# Shaping a minibinder against TsaE

The starting design is a 90-residue minibinder that lays four strands and an N-terminal loop against its target, the tRNA threonylcarbamoyladenosine biosynthesis protein TsaE from Rhodobacterales. All structures and binding effects here are computed predictions, not laboratory measurements.

Target sequence: MTDCTATLALATPDETTALGRRLAPQLRPGDTLLLDGPIGAGKSHFARAVIDARLRAMGRREDIPSPTYTLVQTYEAGDVTLIHADLYRLAGPDDAAELGLEDAWDAAICLIEWPDRLGSDAPAGALHLRLSLRPDGGRDAQLTGPADRWRAVLSDLTTAGAVDA

Starting design: MRRLAEKLSPEEQERAFDLLVEHGPDELRRQAPYLVEREIQILRLKDGSAVFTAGLRFRDPRSGRVYTEVYVFRRSRDGSVKVKFLASDR

Backbone model:
């Protein structure tokens, strides 16, 4: 499977929100986003932007709390299930397997923070988002995933970053 | 047909918590009276089993501090329950 990669500069938290809002309508059940980066990089902010965009498209508003303490939060946007998981507190793949997420990969849109806790159980088709801190206070977002699913998506995201809208 | 995931009603969360306490470690049974908040999520698996993830907030009776513990438990199709402690910030 050939991968594709895009890198975007995010100067402000609003740009992280905009990225999430742009990506959200292009996701479908069976998609997984693996959200990587240090504490404070914006992983949860991005995940909430995606979830909020999908809920608002259905005319809904919900609180979107961090799943750090519950590990998993679920949302229904019409017929689409979204799962937001934060695996920071888990020791590794054996603990992650207890969550039963394997059955969700095909059925939901999954947003997974601290994905290294999955080890080799991470879905092969996932889009990997790595947020890194820039010296100037902004973020770089590097997105990598299988080209057959993600190339058109990444092309759209980089085109949106190039245009004024 | 049952969804992959769904919000539990307060009554469903209470029953889930009761199962967790019944099948969980003795320490959880001792902590149960100090529960101040719970949030329990369910994921229904292809084999007919269900996984419950429980974020439980307790007030320590000595210090008054609120702390969080995370448990997972699986209810198999035959009704059996297995509980695992995953994390604490105590």
């Amino acid at each position: 499977m050939t991968d594709c990669t895009a890198t975007l500069a995010l100067a402000t938290p609003d740009e992280t929100t905009a990225l999430g809002r742009r990506l959200a309508p292009q996701l479908r059940p069976g998609d997984t986003l693996l959200l990587d980066g240090p504490i404070g990089a914006g992983k949860s902010h991005f995940a909430r932007a995606v979830i909020d965009a999908r809920l608002r498209a259905m005319g809904r508003r919900e609180d979107i709390p961090s799943p750090t303490y519950t590990l998993v939060q679920t949302y229904e946007a019409g017929d689409v299930t979204l799962i937001h998981a934060d695996l920071y507190r888990l020791a590794g793949p054996d603990d992650a397997a207890e969550l039963g997420l394997e059955d969700a990969w095909d059925a939901a849109i999954c947003l997974i923070e601290w994905p290294d806790r999955l080890g080799s159980d991470a879905p092969a088709g996932a889009l990997h988002l790595r947020l890194s801190l820039r010296p100037d206070g902004g973020r770089d977002a590097q997105l990598t995933g299988p080209a057959d699913r993600w190339r058109a998506v990444l092309s759209d995201l980089t085109t949106a970053g190039a245009v004024d809208a | 047909m049952r969804r992959l995931a769904e919000k539990l009603s307060p009554e469903e969360q209470e029953r889930a918590f009761d199962l967790l306490v019944e099948h969980g470690p003795d320490e959880l049974r001792r902590q149960a009276p100090y529960l101040v908040e719970r949030e329990i999520q369910i994921l229904r698996l292809k084999d007919g089993s269900a996984v419950f993830t429980a974020g439980l907030r307790f007030r320590d009776p000595r210090s008054g501090r609120v702390y969080t513990e995370v448990y997972v438990f699986r209810r198999s199709r035959d009704g059996s329950v297995k509980v695992k402690f995953l994390a604490s910030d105590r």

The binder's loop lies along target Thr74, Glu76, Ala104 and Ala107. Its strands cover target Tyr69 and Leu71 and an acidic stretch from Asp95 to Asp103.

## 1. Ala87→Ile

Is Ala87→Ile predicted to strengthen or weaken binding?

It is predicted to weaken it, so the starting design remains the running best. Binder Ala87, on the fourth strand, rests against target Arg89. With isoleucine, the binder cannot be placed reliably, perhaps because a branched side chain needs more room.

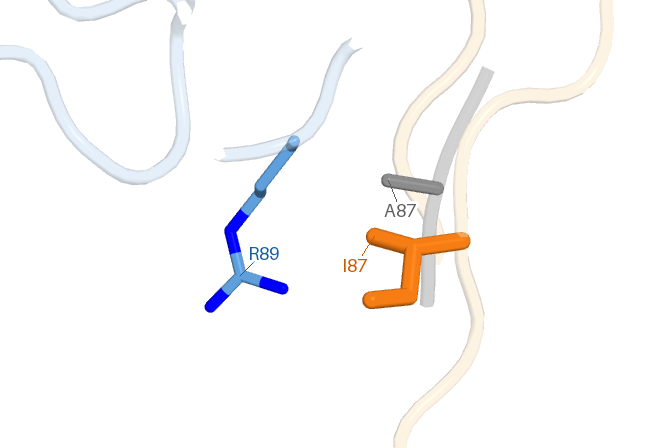
Ala87→Ile beside target Arg89, with the old side chain gray, the new one orange and the target blue. Throughout, dashed lines are the polar contacts of just the one model drawn; some don't hold up in repeat predictions, and the text doesn't count them.

## 2. Lys7→Glu and Arg74→Tyr

With Lys7→Glu and Arg74→Tyr, is the binder expected to hold on any differently?

Yes, its predicted hold is far weaker, and both edits are dropped. The binder's loop residue Lys7 hydrogen-bonds to the backbone of target Thr74, while its third-strand Arg74 grazes target Ala97 and Glu98. The candidate finds no dependable placement. Losing positive charge against an acidic surface could explain this, but neither edit is isolated.

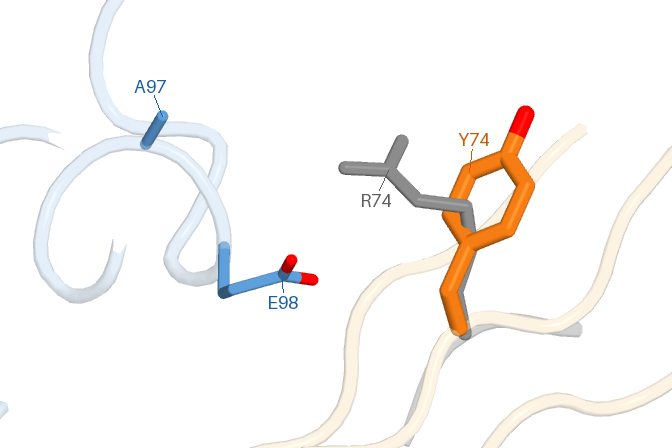
Arg74→Tyr, overlaid on the earlier design's pose, near target Ala97 and Glu98.

## 3. Leu43→Lys

Does Leu43→Lys damage the modelled interface?

Yes, predicted binding suffers badly, so leucine stays. Binder Leu43, on the first strand, touches target Ala104; with lysine, the arrangement of the complex becomes uncertain. Burying a charge in these largely nonpolar surroundings is probably costly.

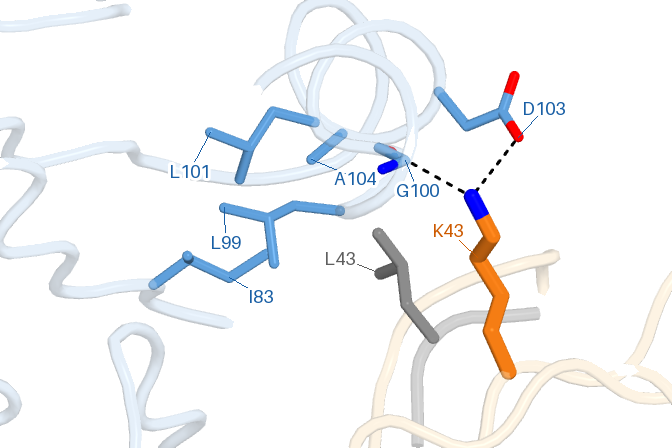
Leu43→Lys among target Ile83, Leu99, Leu101 and Ala104.

## 4. Lys7→Ile and Leu43→Val

Do Lys7→Ile and Leu43→Val bring a predicted gain in affinity?

No, computed affinity falls sharply, and neither is kept. No trustworthy pose emerges. An isoleucine side chain cannot reproduce lysine's hydrogen bond to target Thr74, and valine may be too short to reach target Ala104. Either edit could be responsible.

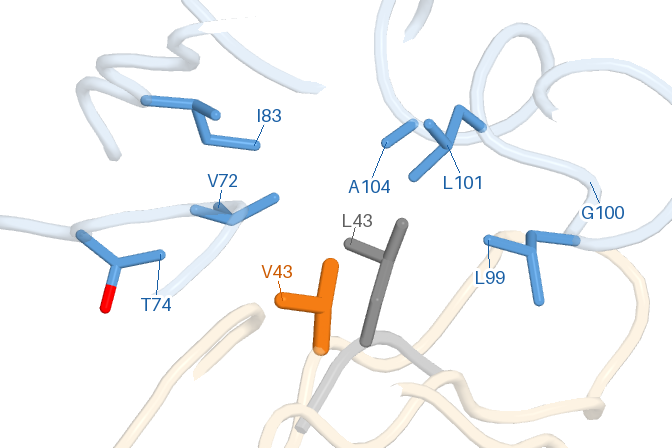
Leu43→Val with target Ile83, Leu99, Leu101 and Ala104.

## 5. Leu4→Pro

In which direction is Leu4→Pro predicted to shift affinity?

Upward: predicted affinity rises, and this candidate becomes the running best. In the binder's loop, proline keeps leucine's contacts with target Ala104 and Ala107 and adds Thr81. Nearby, binder Arg2 gains a hydrogen bond to the backbone of target Asp103 and a salt bridge with Asp106. Proline's ring may hold the loop in a helpful shape.

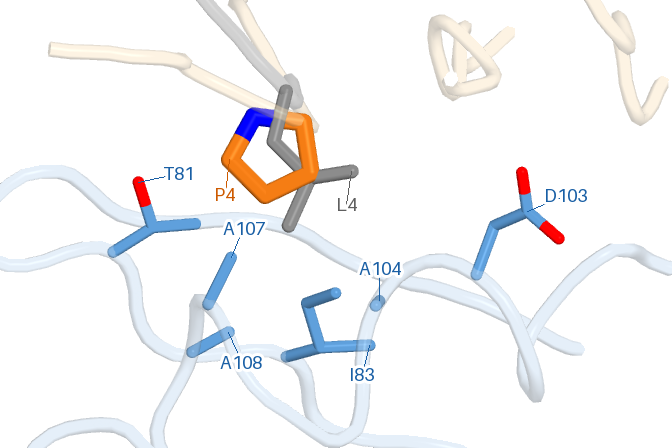
Leu4→Pro beside target Thr81, Ala104 and Ala107.

## 6. Val70→Ile

True or false: Val70→Ile is predicted to bind less tightly than the running best?

False; predicted binding is roughly equal, and the edit is set aside. In the running best, the binder's third-strand Val70 touches target Leu71. The larger isoleucine also reaches target Tyr69, without evident benefit.

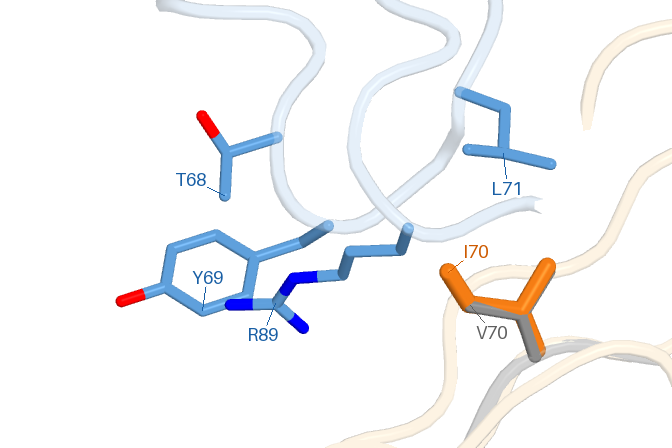
Val70→Ile next to target Tyr69 and Leu71.

## 7. Thr68→Ile

Is Thr68→Ile expected to strengthen or weaken binding?

Neither; predicted binding stays about the same, and threonine remains. Both side chains lean on target Tyr69 from the binder's third strand, suggesting that threonine's hydroxyl contributes little.

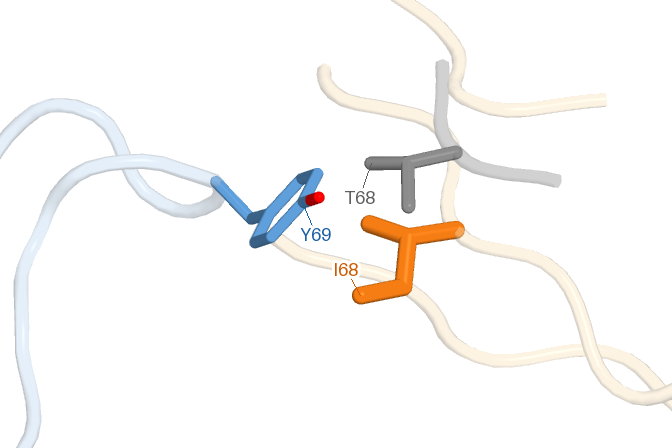
Thr68→Ile against target Tyr69.

## 8. Asp89→Glu

If we swap in Asp89→Glu, does the modelled hold change?

Not really; the predicted hold is much as before, so the edit is left out. Either acid at this binder loop position touches target Arg89 and forms a salt bridge with it, so side-chain length seems unimportant. Binder Gln41 gains a hydrogen bond to the backbone of target Thr74, to no clear advantage.

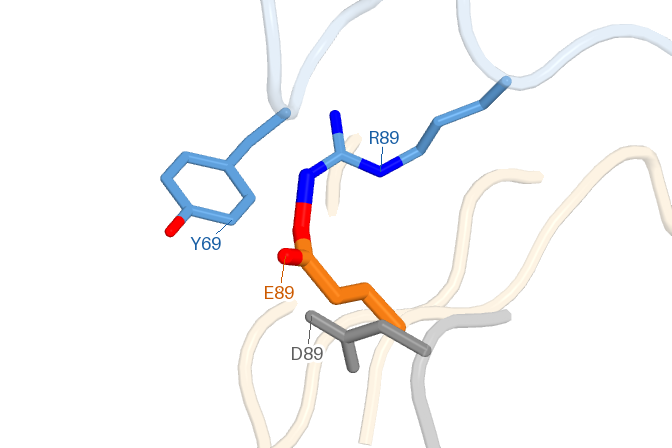
Asp89→Glu near target Arg89 and Tyr69.

## 9. Lys7→Arg and Thr68→Ala

Would Lys7→Arg with Thr68→Ala damage the predicted interface?

No, binding is predicted to benefit, and both edits enter the running best. Binder Arg7 trades lysine's bond to target Thr74 for a salt bridge with Glu62, despite approaching the target's like-charged Arg60. Binder Ala68 still touches target Tyr69.

Binder Met1 also meets target Pro29, and binder Gln41 bonds to the target's Thr74 backbone. Arginine's reach may help, though the credit cannot be divided between the edits.

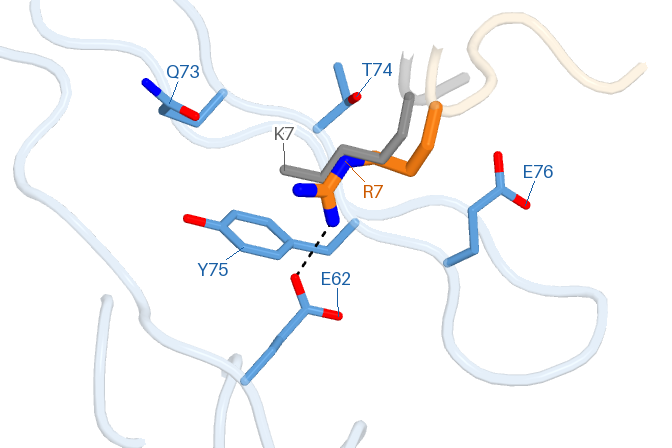
Lys7→Arg with target Glu62, Thr74 and Glu76.

## 10. Val70→Ser

Is Val70→Ser predicted to be a gain-of-affinity edit?

Yes, computed affinity improves, giving a new running best. Serine keeps valine's contact with target Leu71 and hydrogen-bonds to the backbone of Tyr69. Neither valine nor isoleucine has a hydroxyl for that bond, which plausibly explains the gain.

Elsewhere, binder Arg2 forms a salt bridge with target Asp103, and binder Arg7 bonds to the target's Thr74 backbone. Binder Met1 leaves target Pro29, and binder Lys84 loses a salt bridge with target Glu98.

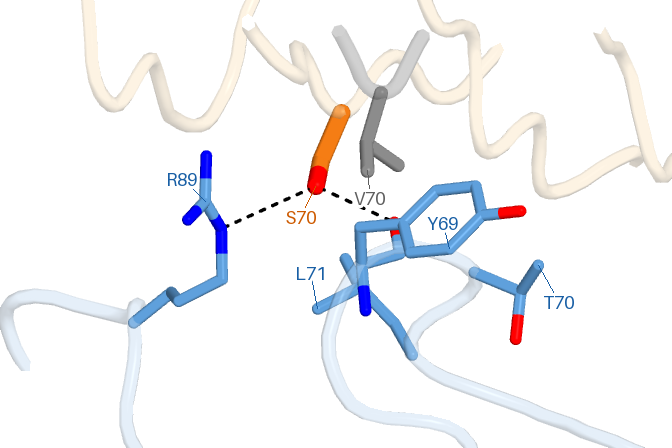
Val70→Ser beside target Tyr69 and Leu71.

## 11. Ala68→Asp and Ser70→Val

Which way do Ala68→Asp and Ser70→Val move computed affinity?

Downward; predicted affinity drops, and the running best stands. Binder Asp68 still touches target Tyr69 and binder Val70 still meets target Leu71, but serine's hydrogen bond disappears. Binder Arg2 loses its salt bridge and Lys46 its packing with target Asp103, while binder Gln41 loses a bond to target Gln73. This fits a useful role for serine, though aspartate may share the blame.

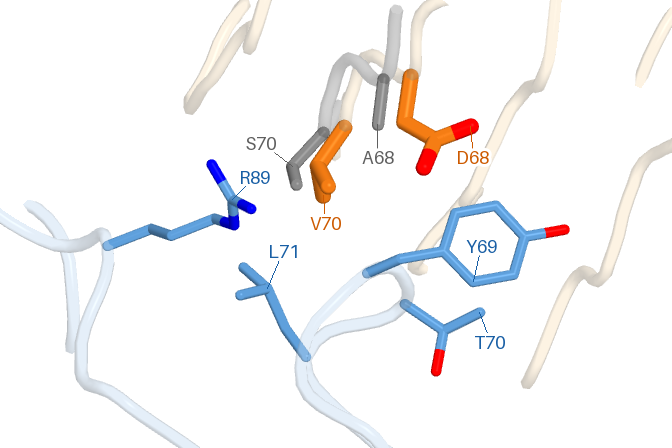
Ser70→Val and Ala68→Asp near target Tyr69 and Leu71.

## 12. Leu43→Ile

True or false: Leu43→Ile loosens predicted binding?

True; the candidate is predicted to bind less tightly and is dropped. Binder Leu43 now only brushes its target neighbors, including Gly100 and Leu101. Isoleucine sits more firmly against those two, while binder Arg2 loses its salt bridge with target Asp103. The local contacts alone do not explain the decline.

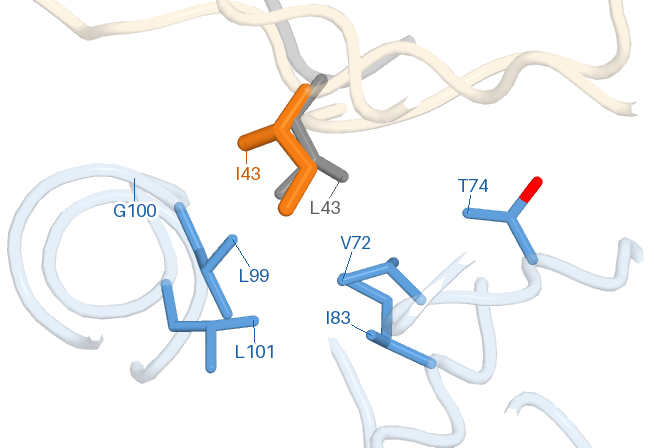
Leu43→Ile among target Leu99, Gly100 and Leu101.

## 13. Thr53→Ile and Leu56→Ile

Are Thr53→Ile and Leu56→Ile predicted to strengthen or weaken binding?

They are predicted to strengthen it, and both join the running best. On the binder's second strand, Thr53 touches target Val72, whereas isoleucine also reaches target Leu71 and Leu99. Binder position 56 goes from no lasting contact to skimming target Tyr69. Fuller hydrophobic packing at 53 is a plausible cause, though untested alone.

Binder Arg74 gains a hydrogen bond to target Glu98's backbone, and binder Lys84 regains its salt bridge with that residue. Binder Arg2 loses its bridge to target Asp103, and binder Gln41 its bond to target Gln73.

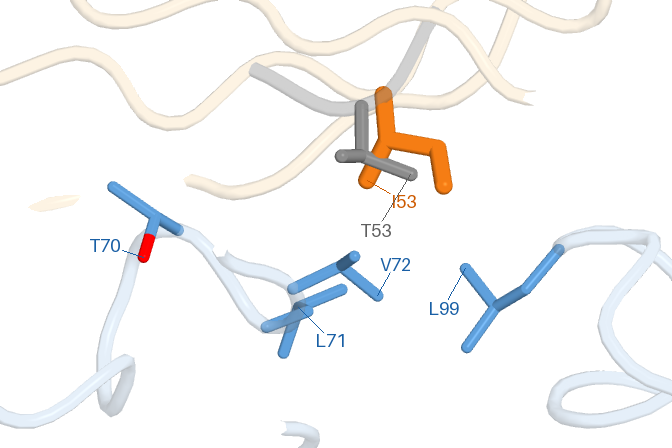
Thr53→Ile with target Leu71, Val72 and Leu99.

## 14. Leu43→Ile

If Leu43→Ile goes into this running best, is the hold expected to differ?

Not really; predicted binding is similar, and leucine stays. The side chain's contact moves from target Leu101 to Gly100. Binder Arg2 gains a salt bridge with target Asp106, while binder Arg74 loses its bond to target Glu98. Set beside candidate 12, this suggests the edit's effect depends on the surrounding design.

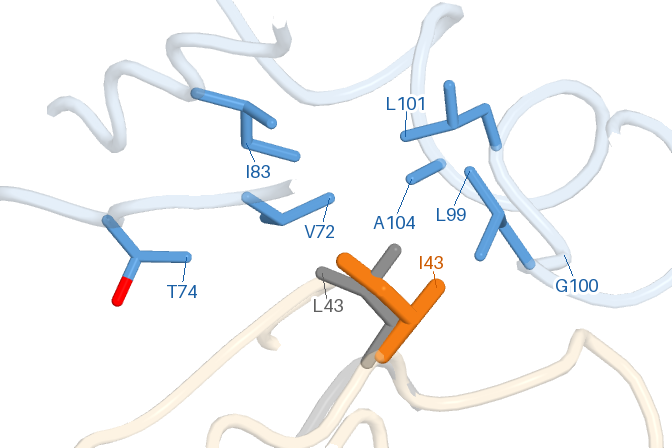
Leu43→Ile near target Gly100, Leu101 and Ala104.

## 15. Glu6→Ser

Does Glu6→Ser harm the computed interface?

No, binding is expected to hold about steady, and the running best is unchanged. Neither side chain at this binder loop position makes lasting contact with the target, which probably explains the indifference.

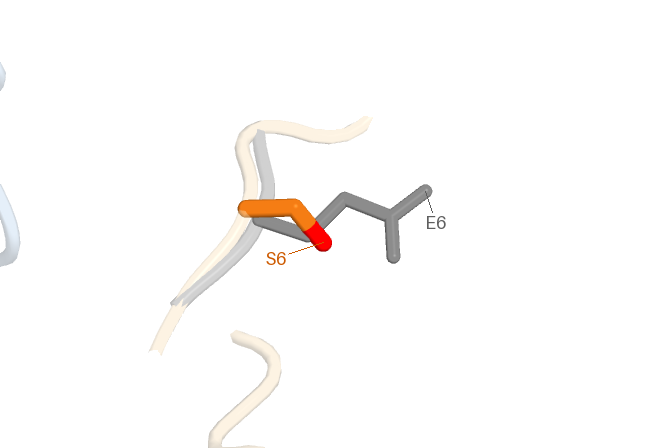
Glu6→Ser, with no target residue close enough to draw.

## What does this target want from a binder?

The overall best is candidate 13, which carries Leu4→Pro, Lys7→Arg, Thr53→Ile, Leu56→Ile, Thr68→Ala and Val70→Ser. It has a confidently modelled interface and is predicted to bind far better than the start.

Final design: MRRPAERLSPEEQERAFDLLVEHGPDELRRQAPYLVEREIQILRLKDGSAVFIAGIRFRDPRSGRVYAESYVFRRSRDGSVKVKFLASDR

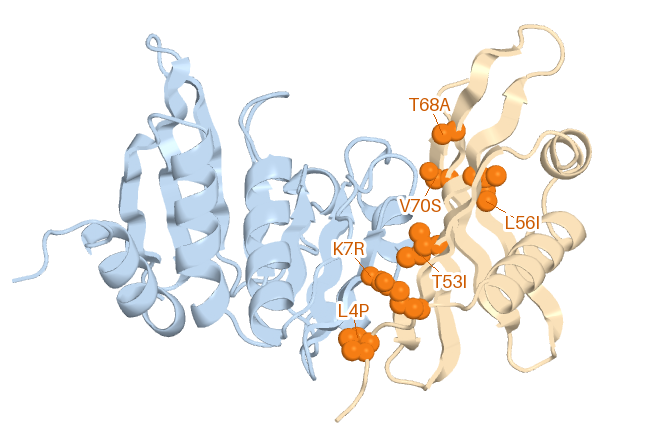
The final complex, with the target pale blue, the binder pale orange and side chains that differ from the start as orange spheres.

The predictions favor a nonpolar center, with binder Leu43, Val51 and Ile53 covering target Leu71, Val72, Leu99 and Leu101. Around it, they favor positive side chains facing acids: binder Arg3, Arg7, Lys46 and Lys84 pair with target Glu76, Glu62, Asp106 and Asp95/Glu98, respectively.

The clearest individual preferences are proline at binder position 4 and serine at 70, where a small hydroxyl reaches the target's backbone. Support for binder Arg7 and Ile53 comes only from paired edits. Binder positions 6 and 89 tolerate the edits tried, and 68 accepts uncharged side chains of several sizes.

The predictions disfavor lysine at binder position 43, where nothing tried beats leucine, and bulky isoleucine at 87. More tentatively, since the evidence comes from pairs, they argue against aspartate at 68 and against removing the positive charges at 7 and 74.